User: An arginine on one of this target's helices reaches the backbone of two different loops of a nanobody. The target is a tetratricopeptide repeat-containing protein from Bacillales.

Target: MEPKWETVVMNGWENKDDETKLIEYFLEVVDKYPNSARAKFELANAYDFTGQENKAISLYEDSISIGLDAEYEAYALLQLGSSLRNVGRIDDAIRILSDAEQRYPEFPSISMFLGIAMHDKNRNAEALRKNLNVMLRHVKTSDIERYRMALENYIKDIKS

Starting nanobody: QVQLVESGGGLVQPGGSLRLSCAASGFTGSIYGLGWFRQDPGKEREFVAALSSLKGYTAYADSVKGRFTISRDNAKNTLYLQMNNPKPEDTAVYYCARSRYGGPRPDPSYYDYWGQGTQVTVSS

In silico complex, binder last:
Amino acid sequence: MEPKWETVVMNGWENKDDETKLIEYFLEVVDKYPNSARAKFELANAYDFTGQENKAISLYEDSISIGLDAEYEAYALLQLGSSLRNVGRIDDAIRILSDAEQRYPEFPSISMFLGIAMHDKNRNAEALRKNLNVMLRHVKTSDIERYRMALENYIKDIKS
Amino acid sequence: QVQLVESGGGLVQPGGSLRLSCAASGFTGSIYGLGWFRQDPGKEREFVAALSSLKGYTAYADSVKGRFTISRDNAKNTLYLQMNNPKPEDTAVYYCARSRYGGPRPDPSYYDYWGQGTQVTVSS
């Protein structure tokens, strides 16, 4: 029987100021639900929060491979990419974040993290174009609309 | 363009074995699900087996557990279905398919690319 995950997660994060208790809590959650993609995702979040990115990476990969609902798969892909970036695996981060962006274009945060990873690889023009296009796609204020055509033209001209 | 081409179908005796292959090309990205489904004329497609591309987690229909094995060769970009101890009720057209989601999915609605199918006939 599946638990009320939001409650389980909230209770675990009451320990955010005690890294040992935080990790122990989510290890027990995984032990209780060993076939749960969500349990592994949440333990990965705790490892990522506490700076143990290599452990987080393995668990994000497990959670994705077991099968997460679309919203949580998008989160797991973004966070996998972020953890990969933090351990210096920048090309892997770009690969994962590019896949995620293609599959979840409604999540602009993925594109922003991809731009950060591209910047790490000195792909600065690509990073700038990507983040400007994300802004144009998702911000619809009247001042943006006033300049949309000009911005689209200038973005096309951004070269390395 | 994603393309999936099945091969290896044919006539097999009960208790024998047969290995189906699915040559895949044109995949963009590295995270997806792969599956085998089967269909009799006039019936709905039935789940057989699936695996995830990332860590190789698998799922099987109850009717084939212990007899069929799904596997993949990343170097050859080929999906396999090893069919051991086939039964007459395993007679069907077998399709390989790709899901855009990372985990193995038994529901065919999760799959966005399909092969043309290969006939397996188990003699009775």
């Amino acid at each position: 029987m599946e638990p009320k995950w939001e409650t389980v997660v909230m209770n675990g994060w009451e320990n955010k100021d005690d890294e040992t208790k935080l990790i122990e809590y989510f290890l027990e959650v995984v032990d209780k639900y060993p076939n749960s993609a969500r349990a592994k995702f949440e333990l990965a979040n705790a490892y990522d929060f506490t700076g143990q990115e290599n452990k987080a990476i393995s668990l994000y990969e497990d959670s994705i491979s077991i099968g997460l609902d679309a919203e949580y798969e998008a989160y797991a892909l973004l966070q996998l990419g972020s953890s990969l970036r933090n351990v210096g695996r920048i090309d892997d981060a770009i690969r994962i974040l590019s896949d995620a962006e293609q599959r979840y274009p409604e999540f602009p945060s993925i594109s922003m993290f991809l731009g950060i990873a591209m910047h790490d690889k000195n792909r600065n023009a690509e990073a700038l174009r990507k983040n400007l296009n994300v802004m144009l796609r998702h911000v619809k204020t009247s001042d943006i609309e006033r300049y949309r055509m000009a911005l689209e033209n200038y973005i096309k001209d951004i070269k390395s | 363009q994603v393309q999936l081409v099945e091969s290896g179908g044919g006539l097999v005796q009960p208790g024998g074995s047969l290995r189906l292959s699915c040559a895949a090309s044109g995949f963009t990205g590295s995270i997806y699900g792969l599956g085998w489904f089967r269909q009799d004329p006039g019936k709905e497609r039935e789940f057989v087996a699936a695996l995830s591309s990332l860590k190789g987690y698998t799922a099987y229909a109850d009717s084939v557990k212990g007899r069929f094995t799904i596997s993949r060769d990343n170097a050859k970009n080929t999906l396999y279905l090893q069919m051991n101890n086939p039964k007459p009720e395993d007679t069907a057209v077998y399709y390989c398919a790709r899901s855009r989601y990372g985990g193995p999915r038994p529901d065919p609605s999760y799959y966005d690319y399909w092969g043309q199918g290969t006939q397996v006939t188990v003699s009775s």

How do they fit together?

Reply: The structures and binding effects here are a prediction model's estimates, not measurements. Numbering runs sequentially along each chain, not by an antibody scheme. That arginine is target Arg103, which meets CDR1 and CDR3. CDR2 lies along another target helix, from Glu61 to Ile66.

User: Binder Thr28 grazes target Gln102, and binder Leu54 rests on target Glu61 and Ile64. Does T28R/L54M improve or worsen binding?

Reply: It is predicted to worsen it greatly. No reliable pose emerges, so contacts cannot show which mutation is responsible.

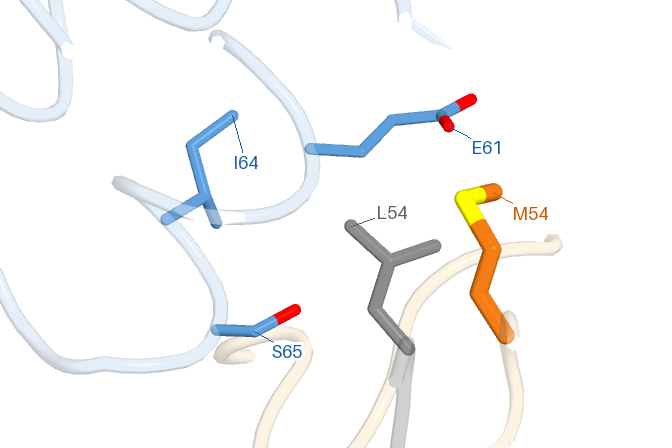
L54M is shown with target Glu61, Ile64 and Ser65, with the old side chain gray, the new one orange and target residues blue. Each close-up shows one of several predicted models, with close polar atoms joined by dashes; the text goes by what most predictions agree on, which may be fewer bonds.

User: Binder Ile31 touches target Ile96, and its backbone hydrogen-bonds to target Arg103. Binder Tyr32 has no steady partner. How would binding shift with I31F/Y32R?

Reply: It is predicted to strengthen, making this variant the current lead. Phe31 contacts target Ile64, Glu73, Leu77, Ile96, Asp99 and Arg103, and its backbone bonds to Asp99. Arg32 forms a salt bridge with target Asp99 and leans on Arg103. Binder Tyr101 gains packing and a hydrogen bond with that arginine, while binder Ser30 loses its bond to target Arg95. The phenyl ring may fill a partly hydrophobic patch better, though neither mutation is tested alone.

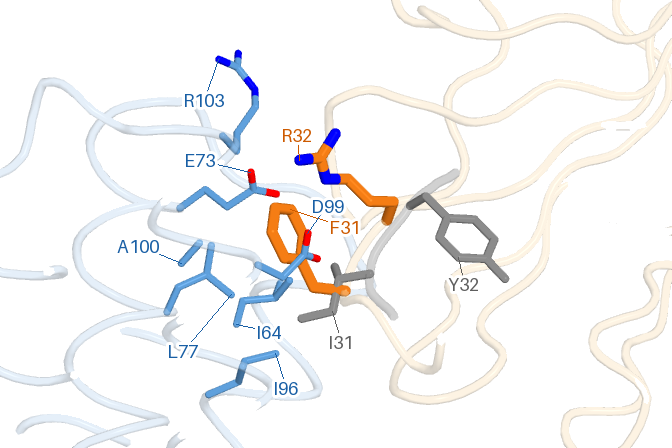
I31F/Y32R is shown with target Ile64, Leu77, Ile96, Asp99 and Arg103.

User: Binder Tyr101 lies against target Ala70, Glu73 and Arg103, and the backbone of binder Gly102 bonds to that glutamate. What's the verdict on Y101R/G102K?

Reply: Unfavorable: much weaker predicted binding, with no dependable placement. Two flexible cations may be poor substitutes for a ring and a compact turn, even beside a glutamate.

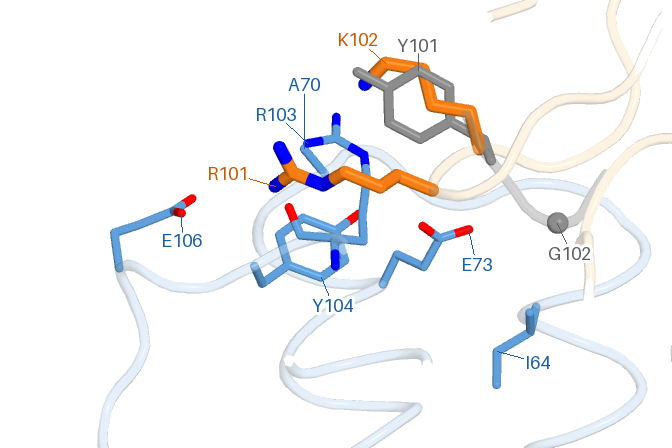
Y101R/G102K is overlaid on the earlier pose near target Ala70, Glu73 and Arg103.

User: Next to Gly102, binder Gly103 makes a backbone-to-backbone hydrogen bond with target Ile64. Is G102W/G103Y tighter, looser or the same?

Reply: Far looser in the model, which cannot settle on a complex. Bulky rings probably crowd a loop whose backbone approaches the target closely.

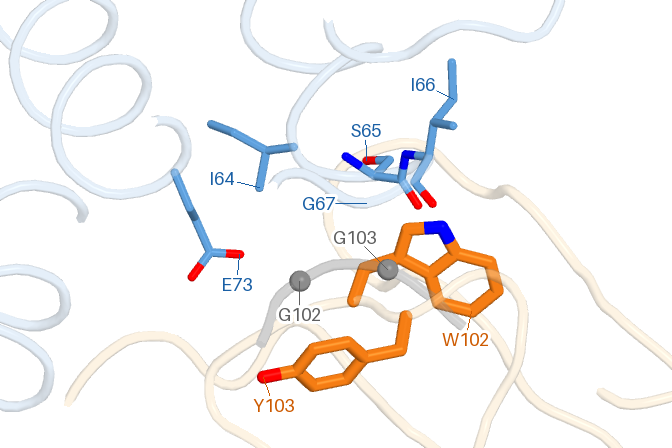
G102W/G103Y is overlaid on the earlier pose near target Ile64, Gly67 and Glu73.

User: Binder Phe31 covers the patch around target Leu77, and binder Tyr101 bonds to target Arg103. Would F31R/Y101F outcompete the current lead?

Reply: No, it is expected to lose heavily, and its position is uncertain. Putting charge on a hydrophobic patch and removing a bonding hydroxyl could both be costly.

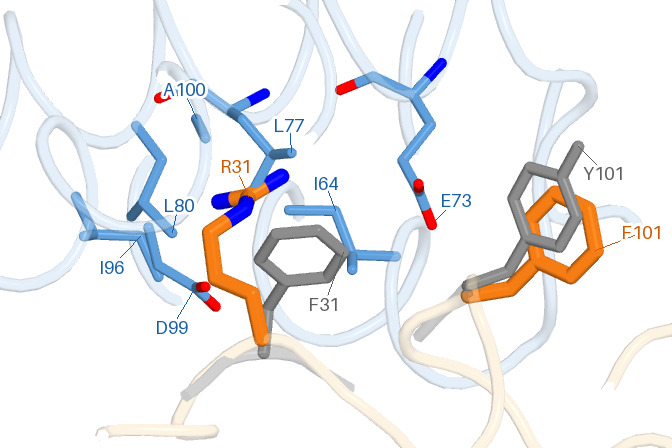
F31R/Y101F is overlaid on the earlier pose near target Glu73, Leu77 and Ile96.

User: Beside Phe31 on that patch, binder Arg32 pairs with target Asp99. Is binding worse or better with F31L/R32T?

Reply: Much worse, by prediction, with no trustworthy pose. The smaller side chains may cover too little of the surface.

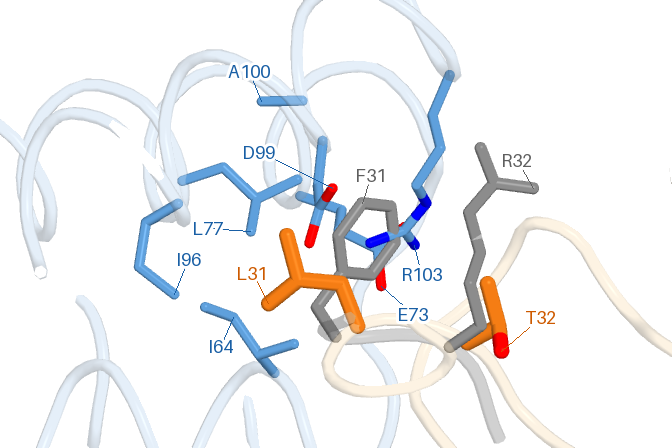
F31L/R32T is shown with target Leu77, Ile96, Asp99 and Arg103.

User: Binder Lys55 forms a salt bridge with target Asp62, bonds to Ser58 and Ser65, and touches Glu61. Does R32Y/K55S, which also replaces Asp99's partner, improve or worsen binding?

Reply: It worsens computed binding sharply and leaves the arrangement unresolved. Both mutations remove a positive charge facing a target carboxylate, and serine is probably too short to replace lysine's contacts.

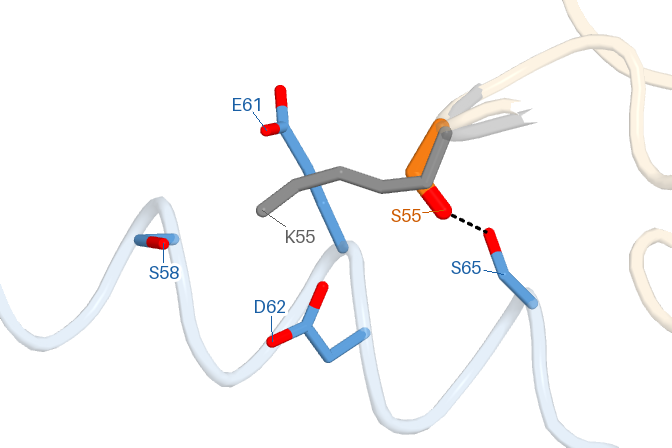
K55S is shown with target Ser58, Glu61, Asp62 and Ser65.

User: How would binding shift with F31M/K55Q, changing the ring on target Leu77 and the lysine at target Asp62?

Reply: It is predicted to weaken greatly, with no convincing complex. Methionine stays hydrophobic and glutamine can hydrogen-bond, which suggests that ring shape, charge or both matter.

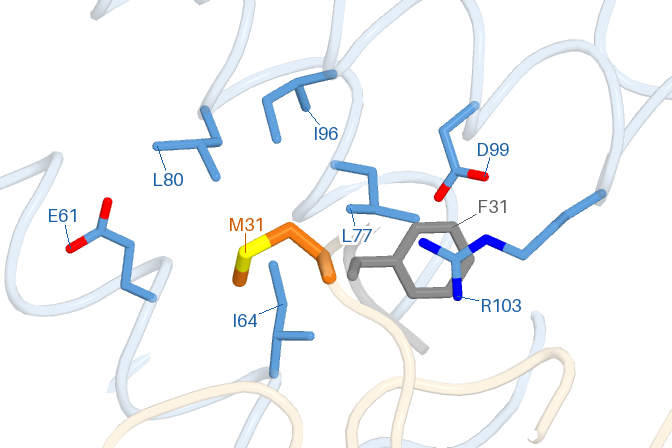
F31M is shown with target Ile64, Leu77, Leu80 and Ile96.

User: Binder Arg105 bonds to the backbone of target Leu68, while binder Tyr101 spans target Ala70, Glu73 and Arg103. What's the verdict on Y101K/R105Y?

Reply: Unfavorable: far weaker modelled binding, without a reliable pose. Exchanging the places of a ring and a cation preserves net charge but probably mismatches their local partners.

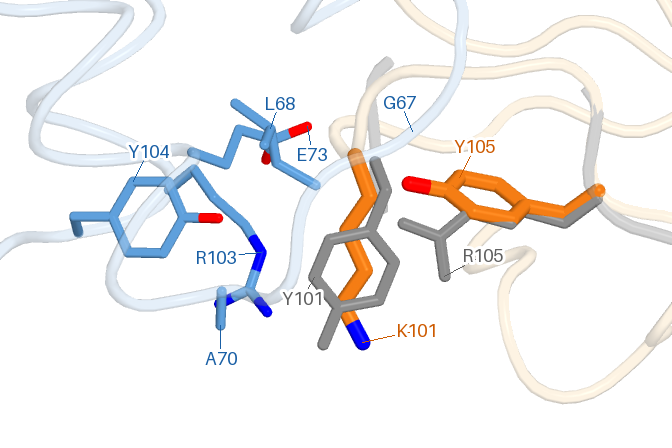
Y101K/R105Y is overlaid on the earlier pose near target Leu68, Ala70, Glu73 and Arg103.

User: Binder Arg32 bridges to target Asp99 and touches target Arg103. Binder Arg100 also lies against Arg103, bonding to it through the backbone. Is R32H/R100K tighter, looser or the same?

Reply: Much tighter in the prediction, so it becomes the current lead. His32 touches target Arg103 but gives up the salt bridge. Lys100 keeps the backbone bond without the close approach of like charges. Binder Phe31 loses its contact with target Ile64 and its bond to Asp99, and binder Tyr101 stops packing against target Arg103. Reduced repulsion may outweigh these losses, but the two mutations cannot be credited separately.

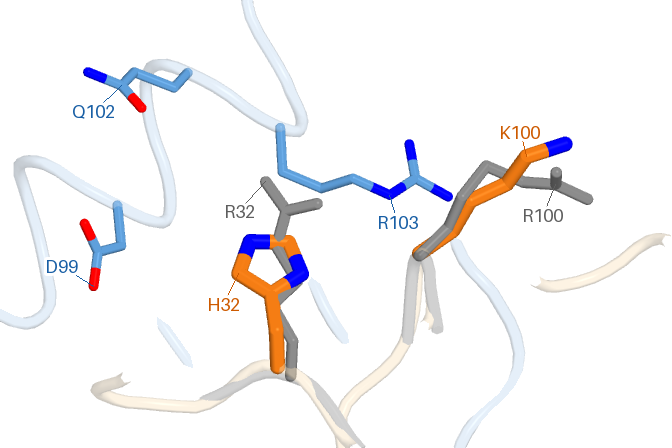
R32H/R100K is shown with target Asp99, Gln102 and Arg103.

User: Binder Gly29 and Pro104 only brush target Asp99 and Ser65, respectively. Would G29L/P104A outcompete the current lead?

Reply: No, it is predicted to fall far behind. Leu29 finds no steady partner, and Ala104 still just brushes Ser65. Binder Phe31 trades target Leu77 and Arg103 for Arg95 and Ile96, and a hydrogen bond to target Asp99 passes from binder Ser30 to His32. The glycine and proline may therefore matter through loop shape.

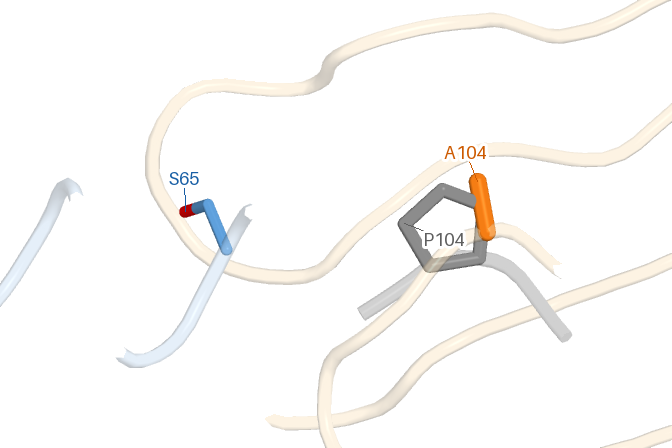
P104A is shown with target Ser65.

User: Binder Gly33 has no lasting contact, while binder Tyr101 still bonds to target Arg103. Is binding worse or better with G33A/Y101F?

Reply: Far worse, as modelled. Ala33 gains no steady contact. Phe101 stays against target Ala70 and Glu73 but loses the bond to Arg103. The missing hydroxyl is a plausible cause, though alanine could also strain CDR1.

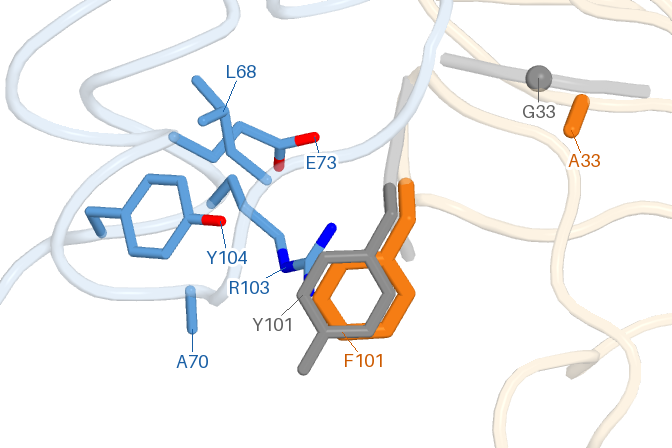
G33A/Y101F is shown with target Ala70, Glu73 and Arg103.

User: Y101F/P104A changes that same tyrosine and the proline skimming target Ser65. Does it improve or worsen binding?

Reply: It worsens predicted binding severely, and no clear pose remains. Losing the hydroxyl while loosening CDR3 may be responsible.

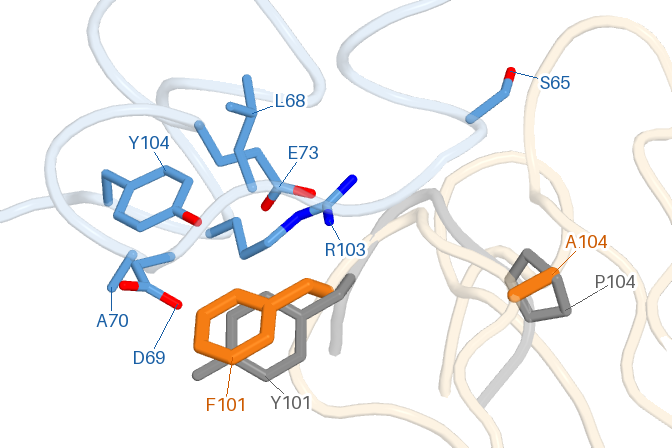
Y101F/P104A is shown with target Ser65, Ala70, Glu73 and Arg103.

User: Binder Tyr57 bonds to target Asp62 and rests on target Ile66 and Ser65, which binder Pro104 grazes. How would binding shift with Y57W/P104K?

Reply: It is expected to weaken greatly, with the binder's placement in doubt. Tryptophan lacks the phenolic hydroxyl and lysine lacks proline's rigidity, so either could disturb the fit.

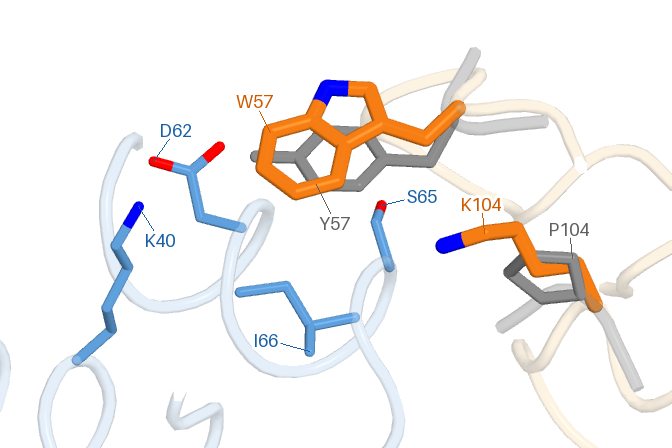
Y57W/P104K is overlaid on the earlier pose near target Lys40, Asp62, Ser65 and Ile66.

User: Binder Leu54 sits on target Glu61 and Ile64, and binder Lys55 engages target Ser58, Asp62 and Ser65. What's the verdict on L54F/K55S?

Reply: Unfavorable: much weaker computed binding, with no settled complex. Every variant replacing Lys55 fares badly, suggesting that its salt bridge matters, although each carries a second mutation.

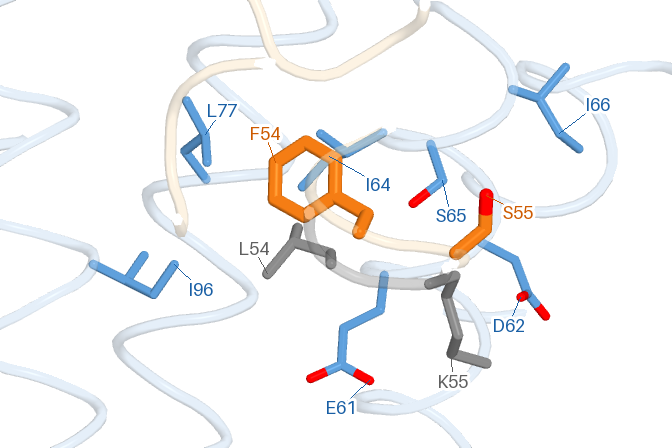
L54F/K55S is overlaid on the earlier pose near target Glu61, Asp62, Ile64 and Ser65.

User: Binder Gly102 and Gly103 still make backbone bonds to target Glu73 and Ile64. Is G102T/G103L tighter, looser or the same?

Reply: Far looser by prediction, without a credible pose. Even medium-sized side chains may crowd this turn or restrict its backbone angles.

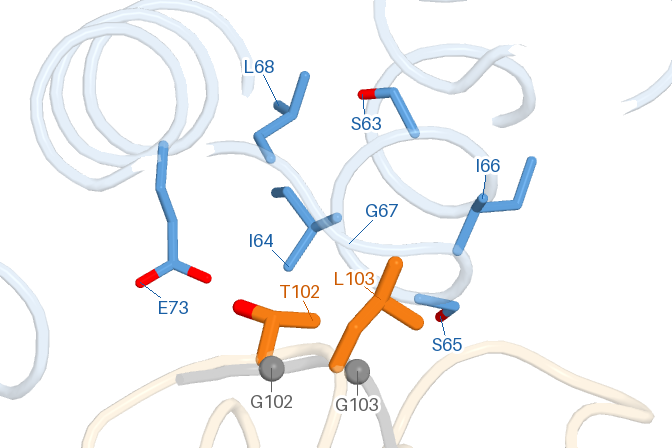
G102T/G103L is overlaid on the earlier pose near target Ile64, Gly67 and Glu73.

User: Which design comes out best overall?

Reply: The one carrying I31F/Y32H/R100K relative to the start. Its predicted binding is far better, and confidence in its interface is moderate.

Sequence: QVQLVESGGGLVQPGGSLRLSCAASGFTGSFHGLGWFRQDPGKEREFVAALSSLKGYTAYADSVKGRFTISRDNAKNTLYLQMNNPKPEDTAVYYCARSKYGGPRPDPSYYDYWGQGTQVTVSS

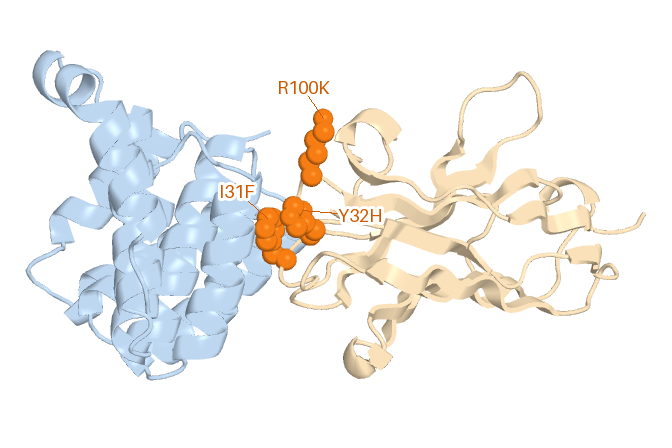
The final complex shows the target in pale blue and the binder in pale orange, with side chains that differ from the start as orange spheres.

User: What does this target want from a binder?

Reply: Because the mutations come in pairs, single-position preferences are inferences. The predictions favor a phenyl ring at binder position 31, against target Leu77. Around target Arg103, they favor binder His32 and Lys100 over two arginines, along with a hydrogen-bonding Tyr101. Along the helix bearing target Asp62, they favor keeping the binder's hydrophobic Leu54, positive Lys55 and hydroxyl-bearing Tyr57. Binder Thr28 and Ser30 supply hydrogen bonds to target Asp99, and binder Arg105 reaches the backbone of target Leu68.

The predictions disfavor adding side chains at binder Gly102 and Gly103, or crowding target Arg103 with positive charge. They also argue against treating binder Gly29, Gly33 and Pro104 as free to change just because they make little contact.